# Tuning a minibinder against a Burkholderia acyl-homoserine-lactone synthase

The target is an acyl-homoserine-lactone synthase from Burkholderia, an enzyme that makes quorum-sensing signals.

Target sequence: MKPLIKIGHRDAFHPDEIREIFRLRARVFGERLNWDVNVFDGMEVDSYDALDPRYLTVRASDGQLCGCWRILSTQGPYMLKNSFTHLLEGQPAPNATDIWELSRFALASDTTTRQFGFSNPTVTSIASVLSYAHQSGITRYVTVTTPAIERMLRHLGVASRRFSPRNKVDAATPIALWIDVAESLSHLHRIPGLAAALPEHEHPSTEAA

Starting minibinder, 78 residues: ELDFFDDDDDDEELTEPELEYLRSFIEYFGPILGPDGGNNSSFSDFSEEELLKFLLRLFLKDRKYFKFYEFFFFFRRR

Co-folded model of the target and the binder:
Amino acid sequence: MKPLIKIGHRDAFHPDEIREIFRLRARVFGERLNWDVNVFDGMEVDSYDALDPRYLTVRASDGQLCGCWRILSTQGPYMLKNSFTHLLEGQPAPNATDIWELSRFALASDTTTRQFGFSNPTVTSIASVLSYAHQSGITRYVTVTTPAIERMLRHLGVASRRFSPRNKVDAATPIALWIDVAESLSHLHRIPGLAAALPEHEHPSTEAA
Amino acid sequence: ELDFFDDDDDDEELTEPELEYLRSFIEYFGPILGPDGGNNSSFSDFSEEELLKFLLRLFLKDRKYFKFYEFFFFFRRR
């Protein structure tokens, strides 16, 4: 069974698909992580969703949503610059056509590995967002995340660095990362089963922006 | 004209740019967060009020942390 990957602006998705993203985010960030987020009718949104970002979805072959991510341009407002400015520690906020921000990474808890026939939705989500970046001329991502996600990314071979070496924090405190796309892809191609996890049967949307 | 009480500061009223942003917010989120996607829209009056209150709360929370004029500028560009 091969996962279904979709990346695009809100208009590329049926409204029910967008609601599923927001509901998954509410479960992950509101319920499990207990973050101070805004939930309406079980759906978590913030002001950045109104900037018409791109969303990535990973679905099992039966249509079950397994993971999602949000992708924002650094040429406008984004979370590191506007909400987590202190994590820049005085460095200028990235602002470039080839640097984008990942935010709101959410995975459905553990129910999907049996349906994929490959490692898990985490690997698929990461491979997909990096492949998308390569195809789109994106050379780096930035993200505000947790030390736990940083460790997971590093374990999988993602080439990441903290914005500041002084981001020594406990596990609950956000950190800011750079992610190098090309270096990360070179590492991911060595992971067993990765080639089978890439979306060869249904490529992400390639329509020009 | 709609007046609302702001628990933090009674002197703060929404400016015209803020009202325009709030309208855009409602237009953007309404089709997704509102109940009309799966229901007939004839019963949406109460849901619209609840949605408006939610979006207002979200806007007021964000305005304390953001240079929200950047959001207005980018939102208007689509």

The site centers on the target's stretch from Asp36 to Asp52, where strands lead into a short helix. Flanking it are helical residues between Arg10 and Phe22, a loop containing Pro77, and nearby Asn82. All structures and binding effects here are computed rather than measured, so they may be mistaken.

Each step mutates the reference, the best design so far, which is initially the starting sequence.

## Step 1: L33R and F71V

This pair is predicted to be strongly deleterious. In the reference, the binder's Leu33, in helix 1, rests against the target's Phe40, Met43 and Val45, while its Phe71, in helix 3, meets the target's Ser47, Tyr48, Leu51 and Pro77. The variant cannot be placed reliably. A charge in the first greasy patch and lost bulk in the second could both hurt.

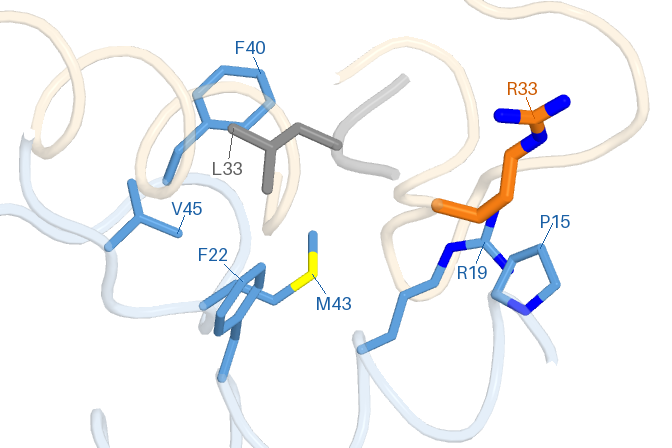
L33R, overlaid on the earlier pose, near target Phe40, Met43 and Val45, with the old side chain gray, the new one orange and target residues blue. Each close-up shows one of several predicted models, with close polar atoms joined by dashes; some don't hold up in repeat predictions, and the text doesn't count them.

## Step 2: F54H and F71M

The predicted effect is deleterious, and the binding mode becomes uncertain. The binder's Phe54, in helix 2, lies across the target's strand residues Asn38, Val39, Phe40 and Val45. Histidine is more polar, and methionine at 71 trades a rigid ring for a flexible chain, so either may cover its patch less well.

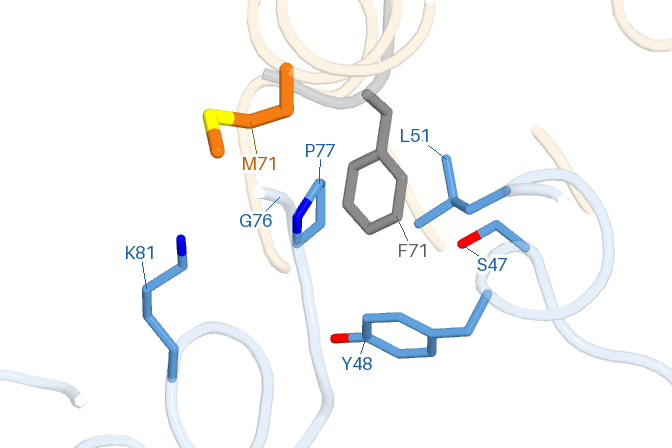
F71M near target Ser47, Tyr48, Leu51 and Pro77.

## Step 3: I32A, E50A and E70D

Together these are predicted to be strongly deleterious, leaving no dependable pose. The binder's Ile32 nestles among the target's Arg10, Pro15, Ile18 and Phe22, a space alanine probably cannot fill. Binder Glu50 touches target Phe40, and binder Glu70 forms a salt bridge with target Lys81 and a hydrogen bond with Asn82. All three side chains shorten at once, so the cost cannot be apportioned.

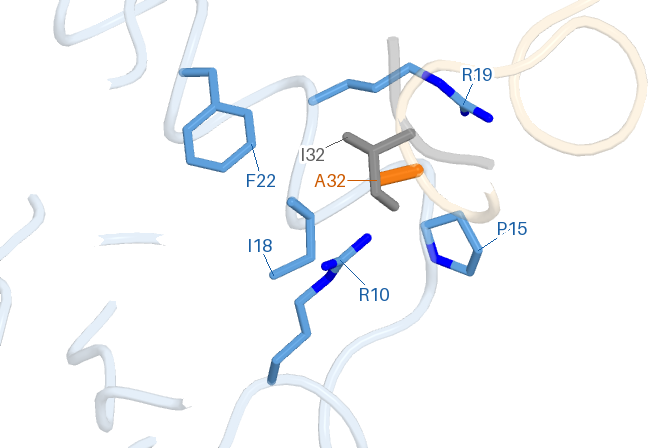
I32A among target Arg10, Pro15, Ile18 and Phe22.

## Step 4: F25S, L51F and F66Y

Here the prediction is strongly deleterious. On the binder, Phe25 in helix 1 covers target Ser47 and Ala50, Leu51 leans on target Phe40, and Phe66 in a loop touches target Tyr48 and Asn82. The new contacts cannot be read with confidence. Losing the ring at 25 is a plausible cause, as is crowding at 51.

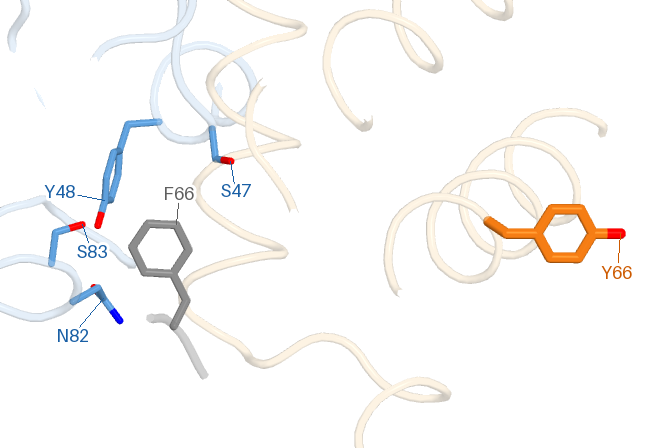
F66Y, overlaid on the earlier pose, near target Tyr48 and Asn82.

## Step 5: L33V, L51E and F74Y

This combination is predicted to be strongly deleterious, with no well-defined complex. Valine shortens the binder's reach toward target Phe40, and glutamate puts a charge beside that same ring. The binder's Phe74, which lies against target Leu51 and the Gln75–Pro77 loop, gains a hydroxyl. Poorer nonpolar cover of the target's Phe40 is one likely explanation.

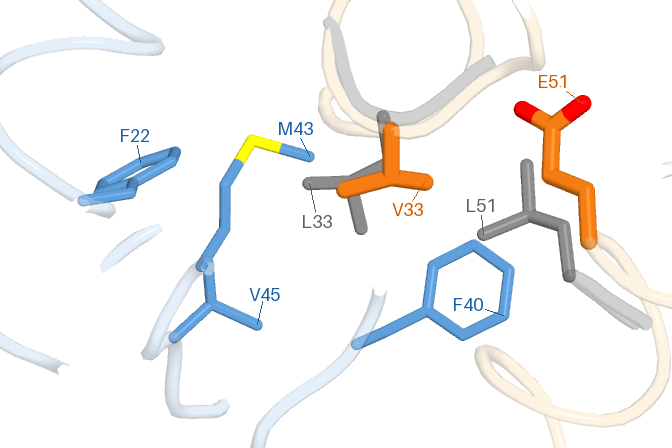
L33V and L51E around target Phe40, Met43 and Val45.

## Step 6: F29L, D62L and F75L

The three leucines are predicted to be deleterious. The binder's Phe29 sits over target Val45, Asp49 and Ala50, and its Phe75 also reaches Ala50. Binder Asp62 hydrogen-bonds to target Ser47, which a leucine side chain cannot do. The variant's placement is unreliable, but hydrophobicity alone seems a poor substitute for these rings and this bond.

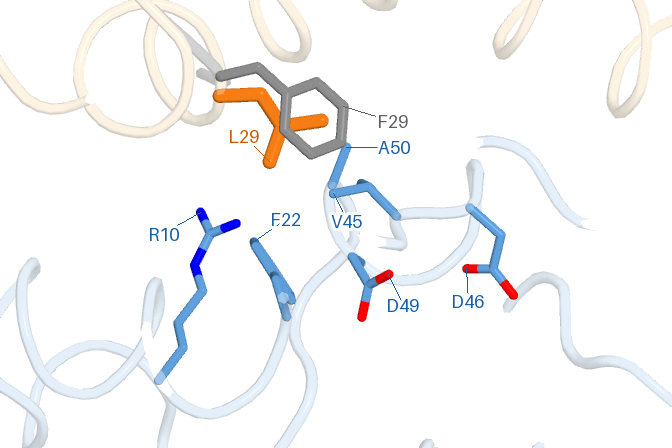
F29L near target Val45, Asp49 and Ala50.

## Step 7: F29V and K61H

A strongly deleterious effect is predicted, and the binder finds no clear position. Its Lys61 only grazes target Asp36 and Asn38, so suspicion falls more on valine at 29, which is much smaller than phenylalanine and less suited to a helix.

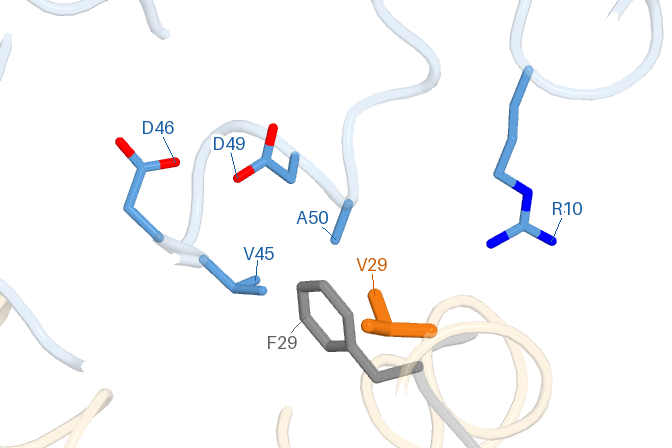
F29V near target Val45, Asp49 and Ala50.

## Step 8: P31Y and I32W

These mutations are predicted to be deleterious. The backbone at binder Pro31 and Ile32 hydrogen-bonds to target Arg19. No trustworthy pose emerges, but replacing proline could reshape that backbone, and tryptophan may overfill the space between target Pro15, Ile18 and Phe22.

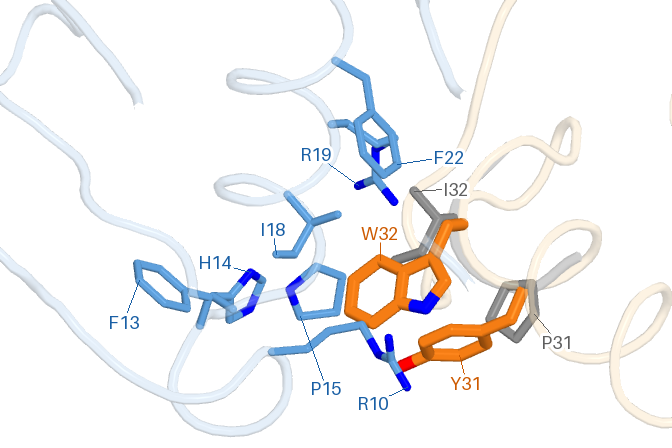
I32W and P31Y near target Pro15, Ile18, Arg19 and Phe22.

## Step 9: F29S, L33I and K61H

The result is predicted to be strongly deleterious, again without a settled pose. Binder Phe29 and Leu33 both touch target Val45; serine removes most of one side chain and isoleucine reshapes the other. Leucine, valine and serine at 29 all appear in poorer designs, suggesting that the ring matters, although none is tested alone.

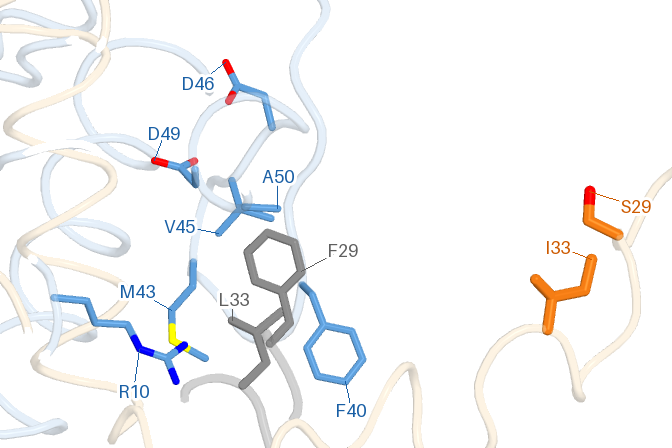
F29S and L33I, overlaid on the earlier pose, near target Phe40, Val45, Asp49 and Ala50.

## Step 10: F66G and E70W

This pair is predicted to be beneficial and becomes the reference. Glycine at binder position 66 gives up the contacts with target Tyr48 and Asn82. Tryptophan at 70 lies against Asn82, but loses the hydrogen bond to it, the Lys81 salt bridge and the Pro77 contact. The contacts do not explain the gain; perhaps glycine eases the turn into helix 3.

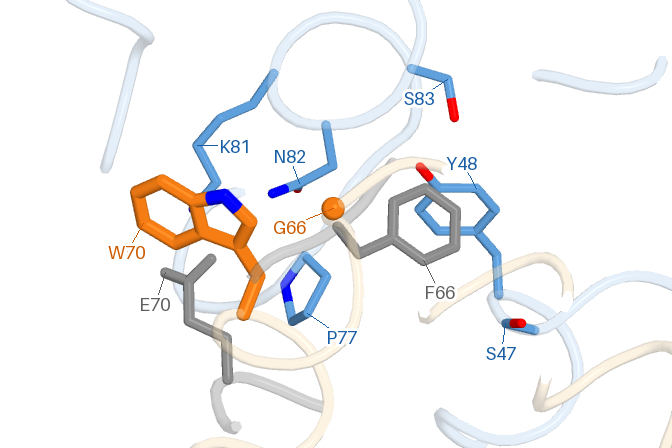
E70W and F66G near target Tyr48, Pro77, Lys81 and Asn82.

## Step 11: E50R and L58N

The change is predicted to be deleterious, so the step 10 design stays. Binder Arg50 keeps the contact with target Phe40 and adds a salt bridge to Asp41. In helix 2, binder Leu58 spans target Asn38 and Asp46, whereas asparagine hydrogen-bonds to Asn38 and no longer reaches Asp46. The new polar bonds may not repay that lost coverage.

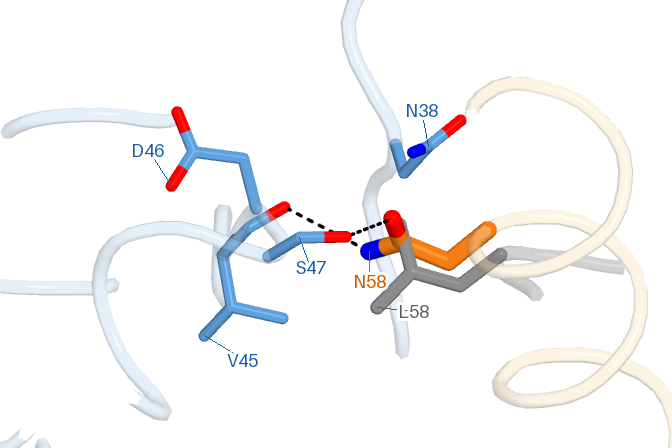
L58N near target Asn38 and Asp46.

## Step 12: R57K, Y65Q and W70D

These three are predicted to be beneficial and are carried forward. Binder positions 57 and 65 make no lasting target contact before or after, while Asp70 replaces tryptophan's packing with a hydrogen bond to target Asn82. Elsewhere, binder Phe46 picks up target Asp41 and binder Phe71 picks up Asn82, although binder Lys61 loses a salt bridge to target Asp36. Aspartate suits an amide partner, but credit is shared. Its presence here also hints that step 3 suffered mainly from the alanines.

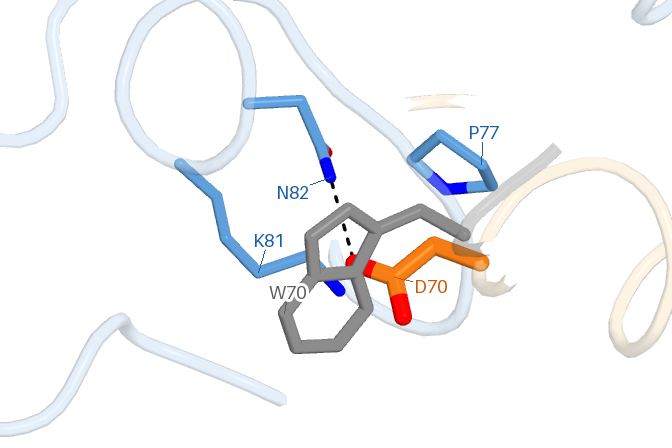
W70D near target Pro77, Lys81 and Asn82.

## Step 13: L56K and L58M

The prediction is beneficial, and this variant becomes the reference. Binder Met58 spans target Asn38 and Asp46 as leucine did, and position 56 stays off the target. Binder Tyr28 even loses its hydrogen bond to the backbone of target Asp49, so the contacts offer no clear reason. Methionine may fit more comfortably, or lysine may suit a position facing away from the interface.

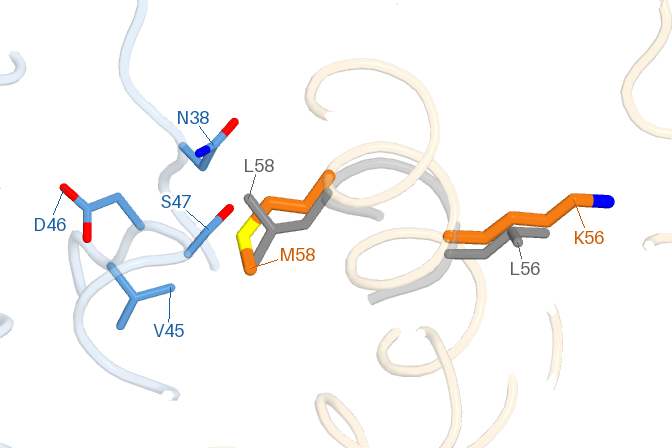
L58M and L56K, with target Asn38 and Asp46.

## Step 14: F25E and D36E

This pair is predicted to be deleterious. Binder Glu25 hydrogen-bonds to target Ser47 but abandons Ala50, and the binder's loop residue 36 goes from brushing target Arg19 to forming a salt bridge with it. Binder Lys67 gains target Ser83, while binder Phe75 leaves target Ala50 and Leu51. The lost nonpolar packing probably outweighs the new bonds.

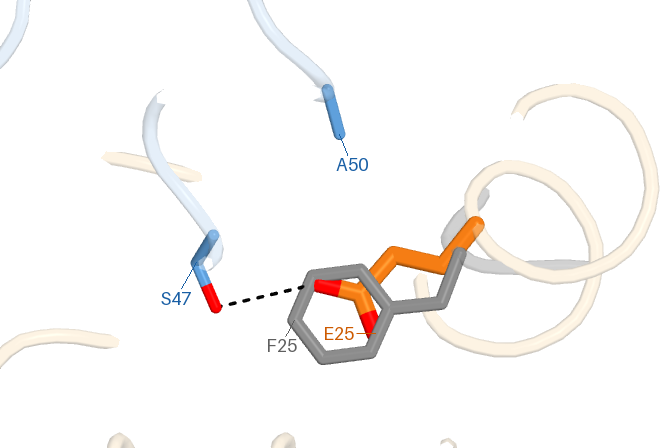
F25E near target Ser47 and Ala50.

## Step 15: F25E and M58N

Together these are predicted to be strongly deleterious. Binder Glu25, Lys67 and Phe75 behave as in step 14, and Asn58 again bonds to target Asn38 while releasing Asp46. The larger drop is consistent with a cost from asparagine, though the absence of D36E could also contribute.

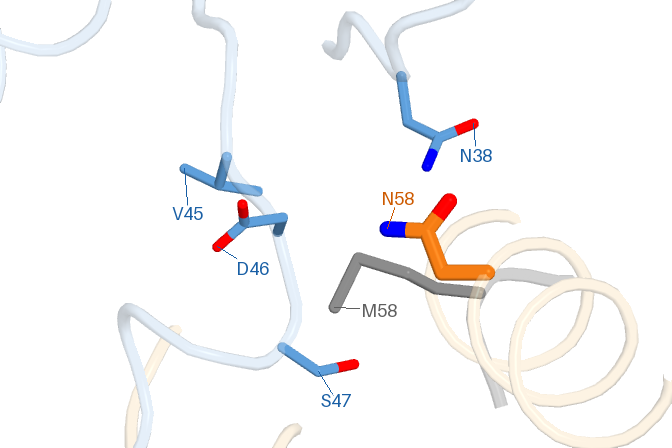
M58N near target Asn38 and Asp46.

## Step 16: F25E, M58Q and K67A

The predicted outcome is strongly deleterious. Binder Gln58 retains target Asn38 and Asp46, and Ala67 touches target Asn82 as lysine did. Binder Glu25 now contacts only target Ala50. If position 58 contributes, it may need nonpolar character as well as length. Binder Phe75 loses its contacts in every F25E variant, suggesting that Phe25 helps hold it in place.

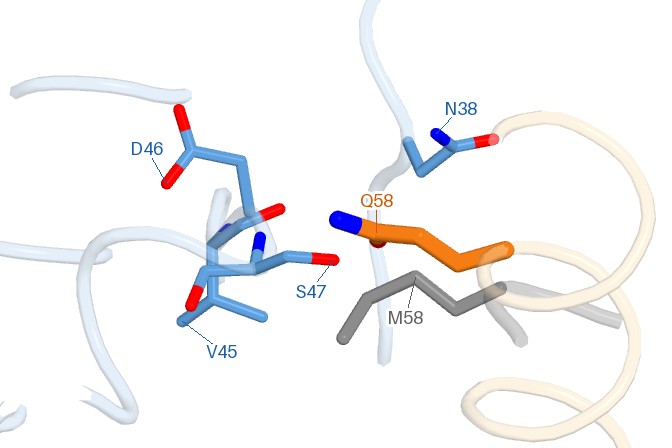
M58Q near target Asn38 and Asp46.

## Step 17: E48V and M58N

These are predicted to be strongly deleterious, and the pose becomes uncertain. Binder Glu48 has no persistent target contact, which points toward the loss of Met58, in keeping with the other polar replacements there. Valine could also weaken helix 2.

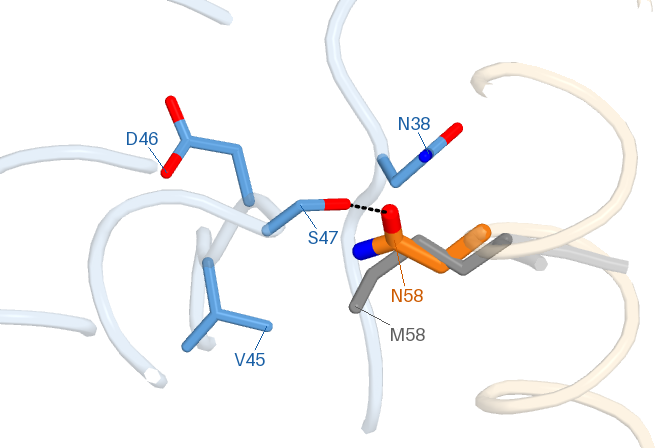
M58N near target Asn38, Val45 and Asp46.

## Step 18: F25Y, F74G and R78H

This set is predicted to be strongly deleterious. Binder Tyr25 preserves the phenylalanine's contacts and adds a hydrogen bond to the backbone of target Ser47. Gly74, however, gives up target Leu51, Gly76 and Pro77, and His78 loses arginine's marginal contact. The interface shifts: binder Phe29 and Leu33 gain target Phe22 and binder Phe68 gains Ser47, while binder Phe29, Asp70 and Phe75 lose their links to target Val45, Asn82 and Ala50, respectively. Glycine, which removes a ring and destabilizes helices, is the likeliest cause.

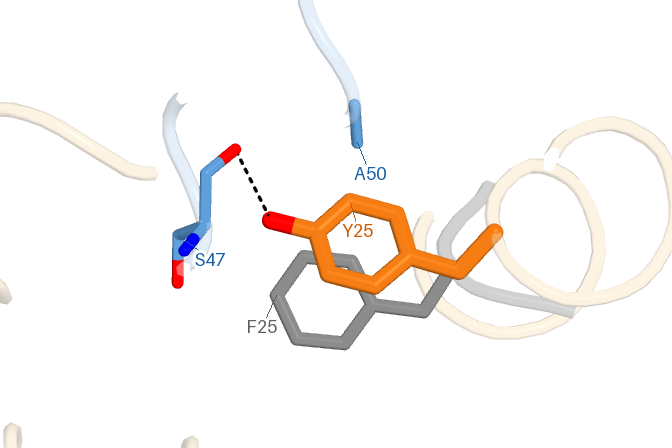
F25Y near target Ser47 and Ala50.

## The resulting design

The best design comes from step 13 and carries L56K, R57K, L58M, Y65Q, F66G and E70D. It is predicted to be a large improvement on the start, with a confidently modelled interface in which binder Lys61 again pairs with target Asp36.

Final sequence: ELDFFDDDDDDEELTEPELEYLRSFIEYFGPILGPDGGNNSSFSDFSEEELLKFLKKMFLKDRKQGKFYDFFFFFRRR

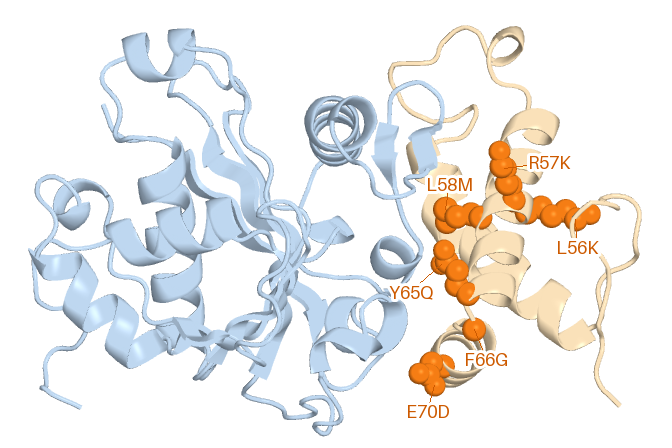
The whole final complex, with the target pale blue, the binder pale orange and side chains that differ from the start as orange spheres.

## What this target wants

The predictions favor broad nonpolar coverage, though mutations come in groups and each position's role is inferred. The binder's Phe25, Phe29 and Phe75 surround target Ala50, and its Phe71 and Phe74 cover target Leu51 and Pro77, so rings are favored at all five. Binder Leu33, Leu51 and Phe54 enclose target Phe40. Position 32 appears to need a medium aliphatic side chain such as isoleucine, and position 58 a methionine or leucine.

Polar contacts complete the modelled interface: the binder's backbone at 31 and 32 meets target Arg19, its Asp62 meets target Ser47, and its Asp70 meets target Asn82. Binder positions 56, 57, 65 and 66 make no steady target contact and accept change.

The predictions disfavor shrinking the contact rings, placing charges beside target Phe40, and trading nonpolar packing at binder positions 25 or 58 for a hydrogen bond.